# Recognition of a DUF4136 domain by a helical minibinder

The target is a DUF4136 domain-containing protein from Bacteroidota.

Target sequence: MKRKARGVLFILFLALTACQSTPSKKYISIPSLIQEQVADVDSSLYAITKYVFQGTDTLPSDTIYIPREAFKKAAAEFLSILDLSVPSNAKRFTEQNRYDPLLERVILTYTPIKPNEEDWQKQEVMVRPDPATGDKVTTILASKVQHNRDGLLQVELLWLFDRSFQVTQTTQAPGKEPLIITYKVIWNDHSS

The starting binder has 63 residues and two helices.

Starting sequence: MDLDPEEARALYRKYMRSISEKSEELANADDEDFDRTAEELIELLESFRRFLIIIAVLMRGRQ

Predicted structure:
């Protein structure tokens, strides 16, 4: 009896330790969301307009009409966002999930565990919850920083779903003032 | 985010009231409540920053 009872206890202990598993991280694929947006624009009749802004100017220095077949190329920086749905990428980032009652959005924020080892410093997804139609992604924000021999490059990305995107690029060569250029692309403007 | 100019102004005023109220709460917080109240204010300011970024994109370049 005591030997069988010890054997049962040992087996139970092993079973408890064997049931422990490391949970896998499962994060949103921002590039996949952008690919869906690109496909929607590619199959649409939207007129696509690109505005170029210098520095902090509020009026564009240039206005460019983009043919539909060039839209994917215009969105290239968003398609290059690190895909955190890939497990090897996910393990290098942490997720914060919170509800923002003023924006009425769930905010998913991804930041690197080791900021010095990553170009992507922040990825943020805003989701409108809707019990009737399901949750909808409304906004993507992302920030990238690169440092090289030619200086510092900062890129700020904003995508407003089904409407527009904006890219802000800041470059600073050593010993020089920063140069800021902003591109805004609109294909669906509800206020027009 | 679905904001026309009047909705954007209304939301901006709501942010200003909320920030003002939380700031006053923090100024009056005792030791037990200070950290929680400060965290709530930080979260509110982060929300406001997101709002301003979105509004700036919506408004920049409009004629």
């Amino acid at each position: 009896m005591k030997r069988k009872a010890r054997g049962v206890l040992f087996i139970l202990f092993l079973a408890l330790t064997a049931c422990q598993s490391t949970p896998s991280k499962k994060y949103i694929s921002i590039p996949s969301l952008i690919q869906e947006q690109v496909a929607d624009v590619d199959s649409s009749l939207y007129a696509i307009t690109k505005y170029v802004f210098q520095g902090t100017d509020t009026l564009p220095s240039d206005t460019i009409y983009i043919p539909r077949e060039a839209f994917k190329k215009a969105a290239a920086e968003f398609l290059s966002i690190l895909d955190l749905s890939v497990p090897s990428n996910a393990k290098r980032f942490t997720e914060q999930n919170r509800y923002d009652p003023l924006l009425e959005r769930v905010i998913l924020t991804y930041t690197p565990i080791k900021p010095n080892e990553e170009d992507w410093q922040k990825q943020e997804v805003m989701v409108r919850p809707d019990p009737a139609t399901g949750d909808k992604v409304t906004t993507i924000l992302a920030s990238k920083v690169q440092h090289n021999r030619d200086g510092l490059l900062q890129v700020e990305l904003l995508w407003l779903f089904d409407r527009s995107f904006q890219v802000t690029q800041t470059t600073q060569a050593p010993g020089k003032e920063p140069l800021i250029i902003t591109y805004k692309v609109i294909w669906n403007d509800h206020s027009s | 985010m679905d904001l026309d100019p009047e909705e954007a102004r209304a939301l901006y005023r709501k942010y200003m009231r909320s920030i003002s109220e939380k700031s006053e709460e923090l100024a009056n917080a005792d030791d037990e409540d200070f950290d929680r109240t400060a965290e709530e204010l930080i979260e509110l300011l982060e929300s406001f920053r997101r709002f301003l970024i979105i509004i700036a994109v919506l408004m920049r370049g409009r004629q």

The site spans a set of target strands and their adjoining loops. It mixes hydrophobic residues, including L102, L103, M126, L158 and L160, with charged ones such as R98, D100, E124, R163 and K184.

All structures and binding outcomes described here come from prediction, not from measurement. Each step alters the parent, the best design so far, and substituted positions always belong to the binder.

## Step 1. Positions 43, 50 and 51

The substitutions, all in helix 2, are E to D at position 43, R to K at position 50 and F to N at position 51. E43 forms a salt bridge with target R98. R50 pairs with target E124 and lies against L103, I107 and M126, while F51 also rests on target L103.

Relative to the parent, the trio is predicted to be very detrimental to binding, and it is discarded. The variant cannot be placed on the target with confidence. Shortening two charged side chains and removing an aromatic ring may undo this patch, but their effects cannot be separated here.

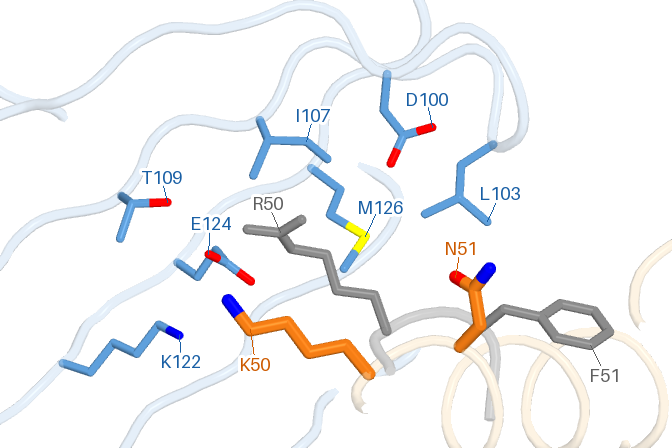
R to K at position 50 and F to N at position 51, laid onto the parent's pose, with old side chains gray, new ones orange and target residues, including L103, E124 and M126, blue. Here and below, any dashes link polar atoms that lie close in one sampled model; the discussion ignores those that don't recur across predictions.

## Step 2. Positions 2, 21 and 53

This step combines D to N at position 2, E to A at position 21 and I to L at position 53. D2, in the N-terminal loop, grazes target R105. E21 in helix 1 has no lasting contact, and I53 in helix 2 only brushes target L141 and L158.

Should the binder carry all three, its predicted affinity rises, and this variant becomes the parent. N2 hydrogen-bonds to target R163 and lies against S191, while binder R50 gains a salt bridge with target D100. A21 and L53 touch no more than their predecessors did. No single substitution can be credited.

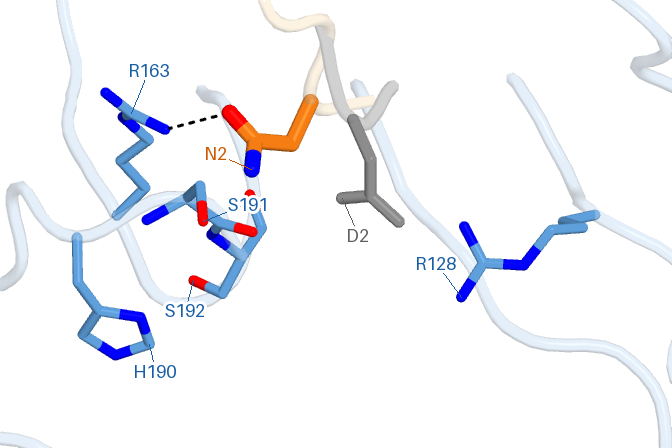
D to N at position 2, with target R163, H190 and S191.

## Step 3. Position 2

N to D at position 2 restores the original residue, replacing the amide that contacts target R163 and S191.

Modelled recognition of the target is intact, and the parent stays. D2 forms a salt bridge with R163, and binder R62 gains one with target D189. Either an amide or a carboxylate seems to suit the target's arginine, which suggests that the previous gain owes more to position 21 or 53.

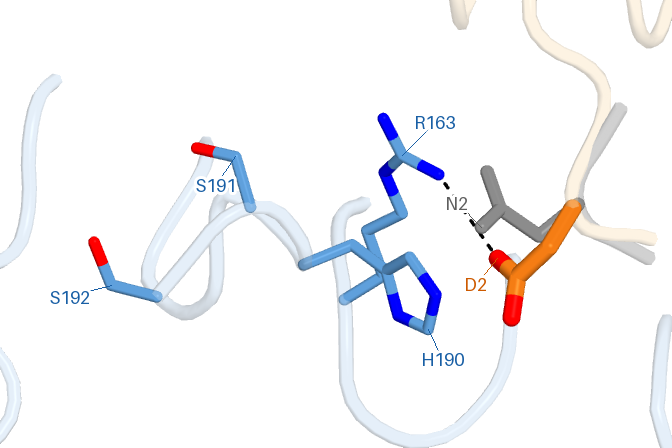
N to D at position 2, with target R163 and S191.

## Step 4. Positions 44, 58 and 63

The substitutions are L to N at position 44, L to F at position 58 and Q to E at position 63. In helix 2, L44 skims target L102, and L58 packs against target L160 and R163. The terminal Q63 grazes target Y51.

The predicted effect is much weaker binding, so the set is dropped. F58 keeps the leucine's partners, while N44 and E63 hold no contact. Binder R50 loses target D100, and binder I54 loses target M126. Extra bulk at 58 or polarity at 44 could be unseating the helix.

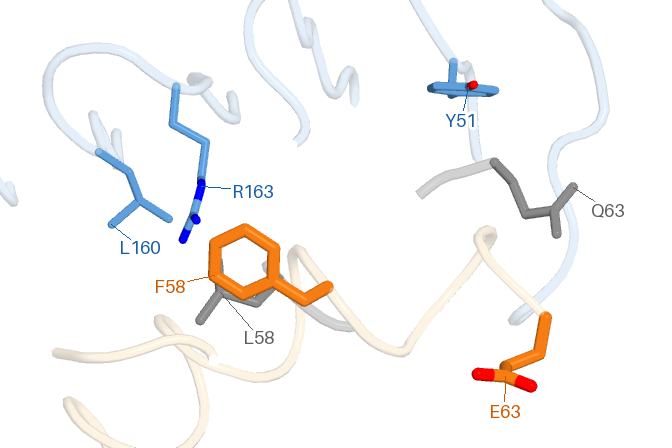
L to F at position 58 and Q to E at position 63, with target Y51, L160 and R163.

## Step 5. Positions 5, 15 and 57

Here P to L at position 5 accompanies Y to F at position 15 and V to A at position 57. In helix 1, P5 makes no stable contact and Y15 rests on target L102. V57, late in helix 2, packs against target L158, L160 and Q166.

The combination is expected to be neutral for binding and is not adopted. L5 stays clear of the target, and F15 reaches both L102 and L103. A57 gives up the packing but has a backbone hydrogen bond to target K184, and binder R50 loses target D100. Gains and losses may cancel, or each may be small.

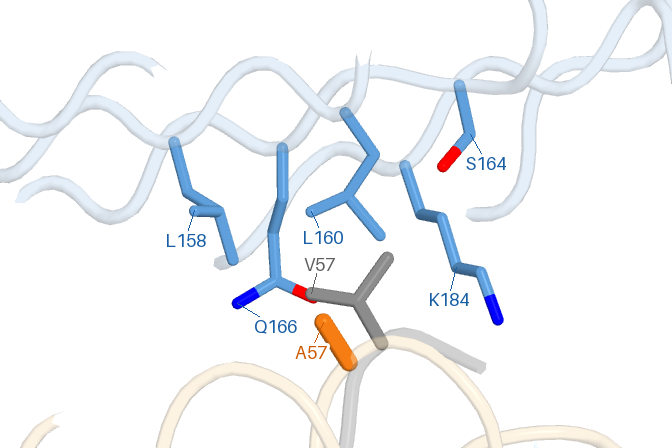
V to A at position 57, with target L158, L160, Q166 and K184.

## Step 6. Position 53

L to E at position 53 replaces a leucine in marginal contact with target L141 and L158.

With this substitution, affinity is expected to fall, and the leucine stays. E53 touches the same pair just as lightly, and binder R50 loses its bridge to target D100. A carboxylate beside two leucines probably sheds water without finding a compensating partner.

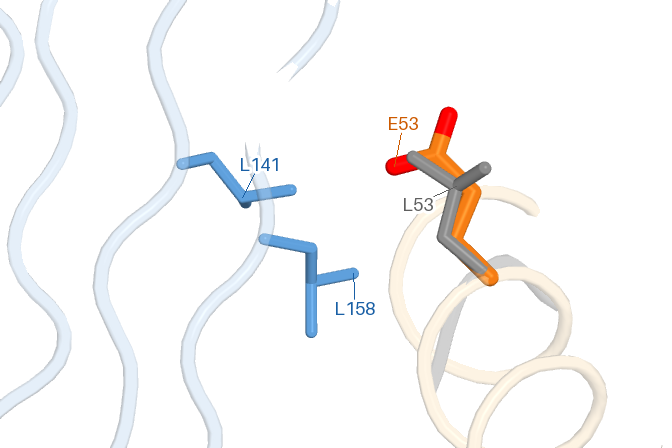
L to E at position 53, with target L141 and L158.

## Step 7. Position 43

E to D at position 43 shortens the side chain that packs and pairs with target R98.

Predicted recognition is unchanged, and the parent is retained. D43 keeps the salt bridge without the packing, and binder R62 gains a bridge to target D189. Length seems unimportant here, which points to position 50 or 51 as the source of the loss in step 1.

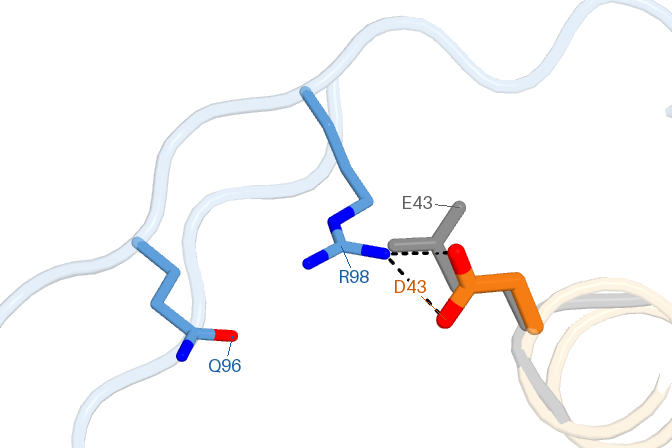
E to D at position 43, with target Q96 and R98.

## Step 8. Position 50

R to D at position 50 reverses a charge. The arginine bridges target D100 and E124 and packs against L103, I107 and M126.

Binding is predicted to become far weaker, so R50 stays. D50 finds salt bridges with target R98 and K122, but sits near the like charge of E124 and packs only on M126. Binder E43 loses R98, although binder Y15 and S47 gain hydrogen bonds. The new pairings apparently cannot replace a long side chain that both covers hydrophobic surface and satisfies two acids.

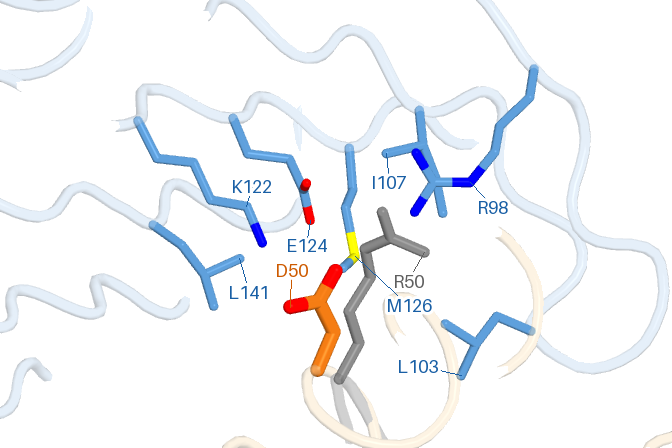
R to D at position 50, with target R98, K122, E124 and M126.

## Step 9. Positions 15, 56 and 62

The substitutions are Y to H at position 15, A to I at position 56 and R to K at position 62. Y15 lies on target L102, A56 in helix 2 has no persistent partner, and R62 in the tail is near the like charge of target R163.

Together they are modelled as neutral for binding, and none is kept. H15 still covers L102, and I56 finds no partner. K62 remains near R163 while pairing with target D189. Position 15 appears to accept several kinds of ring.

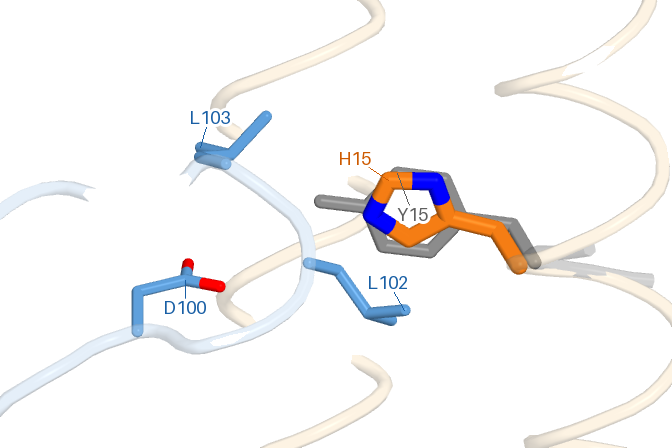
Y to H at position 15, with target D100, L102 and L103.

## Step 10. Position 44

L to Y at position 44 exchanges a residue that only just reaches target L102.

Should the binder carry tyrosine here, its computed affinity drops, so the parent stands. Y44 makes no sustained target contact, and the interface offers little explanation. The leucine may support the binder's own fold, which would also fit the asparagine result in step 4.

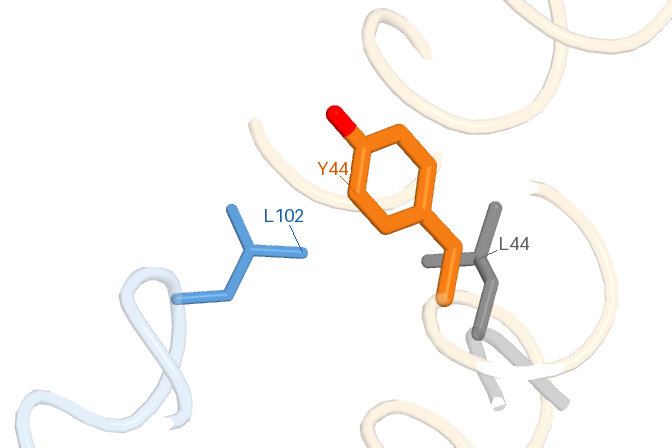
L to Y at position 44, with target L102.

## Step 11. Position 2

N to P at position 2 removes the side chain that hydrogen-bonds to target R163.

In the proline variant, modelled recognition is preserved, and the parent stays. P2 has no lasting contact with the target. Since N, D and P perform alike, this terminal hydrogen bond probably contributes little.

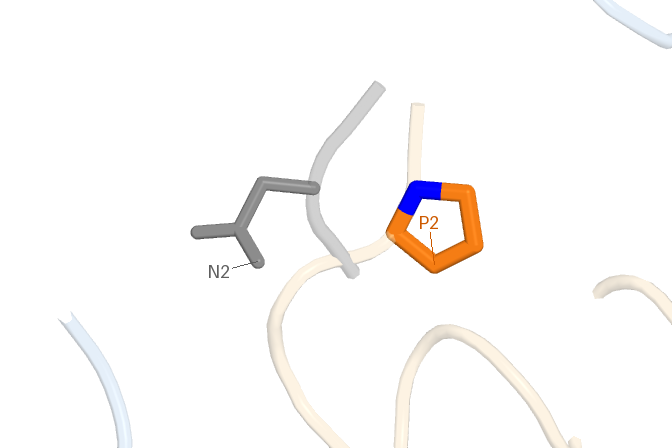
N to P at position 2, with the old binder laid onto the new pose and no target residue near enough to draw.

## Step 12. Position 56

A to D at position 56 puts a carboxylate where the alanine makes no regular contact.

The predicted effect is stronger binding, and the variant becomes the parent. D56 hydrogen-bonds to target Q166, and binder R62 gains a bridge to target D189. That bridge also appears in neutral variants, so the more plausible cause is a short polar group beside Q166, which neither alanine nor isoleucine supplies.

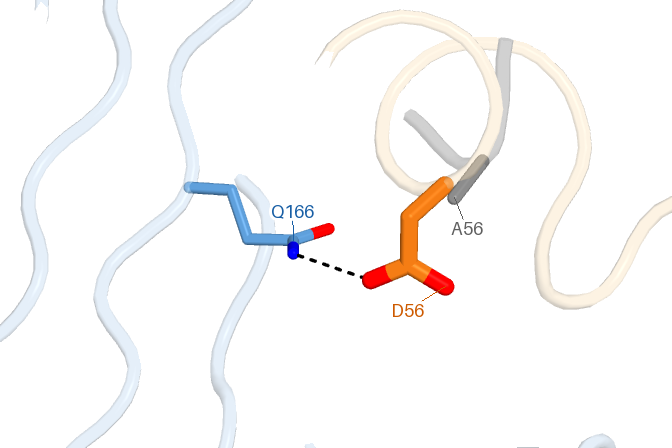
A to D at position 56, with target Q166.

## Step 13. Positions 16, 42 and 57

This step joins M to Q at position 16, I to T at position 42 and V to I at position 57. M16 in helix 1 and I42 in helix 2 have no steady partners. V57 packs against target L158, L160 and Q166, and its backbone bonds to K184.

Relative to the new parent, the set is predicted to be neutral and is left behind. Q16 and T42 stay off the target, while I57 extends its packing to target S164, F165 and K184. Binder R49 loses a salt bridge with target E156, and binder I54 loses target L160, perhaps offsetting the wider contact.

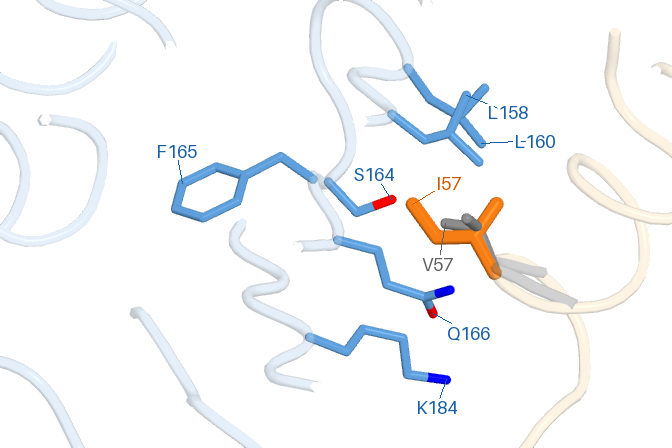
V to I at position 57, with target L158, L160, S164, F165, Q166 and K184.

## Step 14. Positions 43, 56 and 57

The substitutions are E to Q at position 43, D to N at position 56 and V to A at position 57. They alter the salt bridge to target R98, the hydrogen bond to Q166 and the packing on L158 and L160, respectively.

With all three, expected affinity holds steady, and the parent is retained. Q43 still lies against R98, N56 grazes Q166, and A57 keeps only its backbone bond to K184. Neither negative charge seems essential, and the benefit at 56 may reflect small size and polarity more than one particular bond.

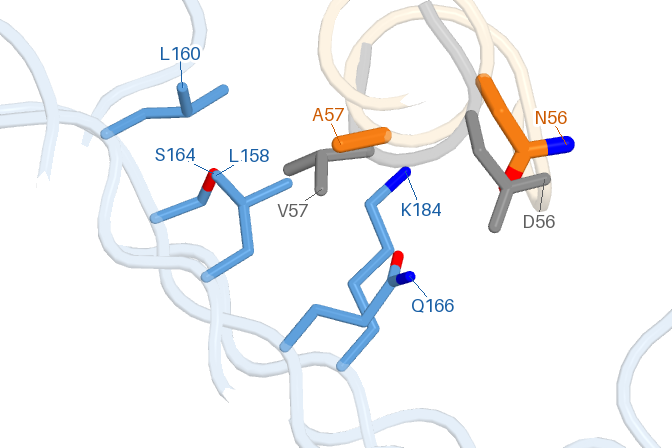
D to N at position 56 and V to A at position 57, with target L158, L160, Q166 and K184.

## Step 15. Position 60

R to Y at position 60 falls in the tail after helix 2. The arginine packs on target F53 and hydrogen-bonds to T182 and the backbone of G55 and D57. Its own backbone bonds to target K184.

Predicted recognition is poorer, so R60 stays. Y60 packs against target Y51, F53, P60 and K184 but makes none of those hydrogen bonds. Binder D56 gains a bridge to K184, while binder N2, R49 and R50 each lose a polar contact. Aromatic packing seems a poor trade for a guanidinium group that grips the target loop.

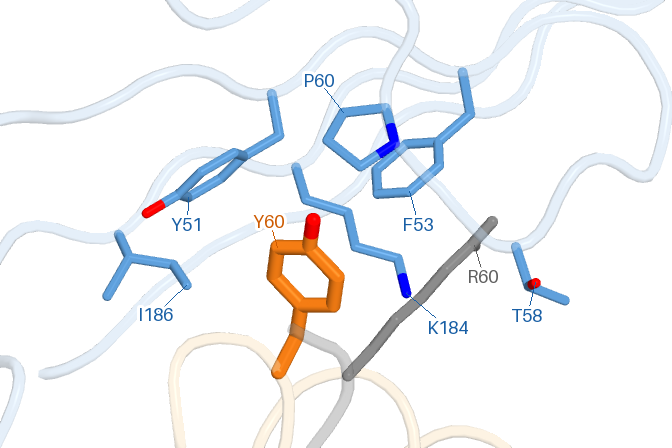
R to Y at position 60, with the old binder laid onto the new pose, beside target Y51, F53, P60 and K184.

## Step 16. Positions 11, 14 and 60

Here L to K at position 11 and K to E at position 14 join R to W at position 60. The first two residues, in helix 1, rest on target L102, while R60 holds the loop around target G55.

Binding is expected to become much weaker, and the set is rejected. K11 and E14 still touch L102, and K11 adds a bond to its backbone and a salt bridge with target E104. W60 packs as tyrosine does, again without the hydrogen bonds, and binder R50 now lies near the like charges of target R98 and K122. Losing R60 probably contributes, though helix 1 may share the cost.

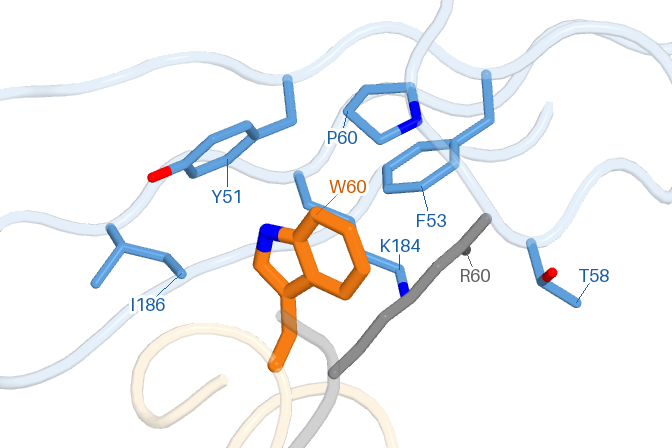
R to W at position 60, with the old binder laid onto the new pose, beside target Y51, F53, P60 and K184.

## Step 17. Position 60

R to E at position 60 reverses the charge of the residue that contacts target F53, G55, D57 and T182.

This substitution is predicted to be severely detrimental to binding and is not kept. E60 makes only a salt bridge with target K184, and binder R49 and R50 lose their bridges to target E156 and D100. Glutamate offers neither arginine's hydrogen-bond donors nor a ring to cover F53, which may explain why it fares worse than tyrosine.

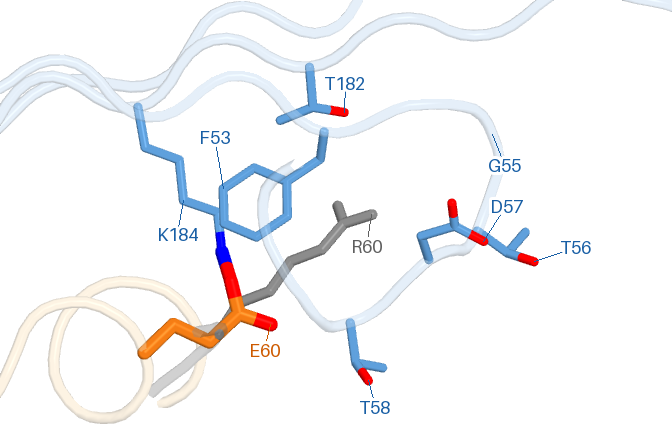
R to E at position 60, with target F53, G55, D57, T182 and K184.

## Step 18. Position 57

V to I at position 57, now alone, enlarges the side chain lying on target L158, L160 and Q166.

Should the binder carry it, predicted affinity stays level, and the parent remains. I57 again adds packing on target S164, F165 and K184, while binder I54 loses target L160. With alanine also tolerated in combinations, side-chain size seems to matter little here.

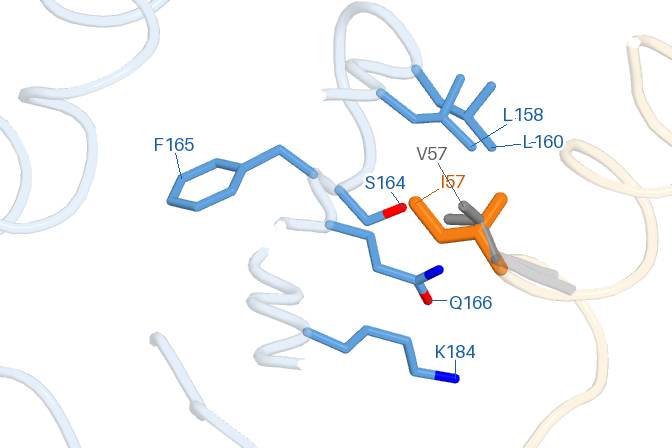
V to I at position 57, with target L158, L160, S164, F165, Q166 and K184.

## The resulting design

The best design is the step 12 variant, which carries N2, A21, L53 and D56. It is predicted to bind better than the start, with a confidently modelled interface.

Final sequence: MNLDPEEARALYRKYMRSISAKSEELANADDEDFDRTAEELIELLESFRRFLLIIDVLMRGRQ

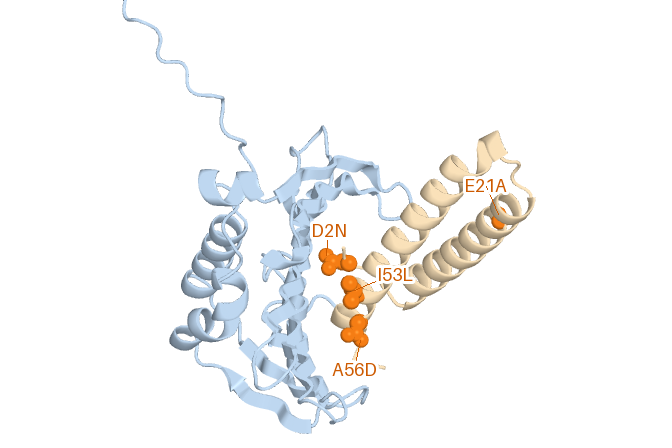
The final complex, with the target pale blue, the binder pale orange and side chains that differ from the start shown as orange spheres.

## What the target wants from a binder

The predictions favor two arginines on the binder. R50 pairs with target D100 and E124 while covering L103, I107 and M126. R60 lies on target F53 and hydrogen-bonds to T182 and the backbone of G55 and D57.

They also favor leucine at 44, a hydrophobic residue at 53 beside target L141, and a short polar residue at 56 near target Q166. Binder L11, K14, Y15, F51, I54 and L58 supply further packing, although their individual worth is not isolated. Positions 2, 15, 43, 57 and 62 appear tolerant of the replacements tried.

The predictions disfavor acids at 50, 53 and 60, aromatic replacements for R60, and tyrosine at 44. New salt bridges or broader packing do not appear to make up for losing either arginine.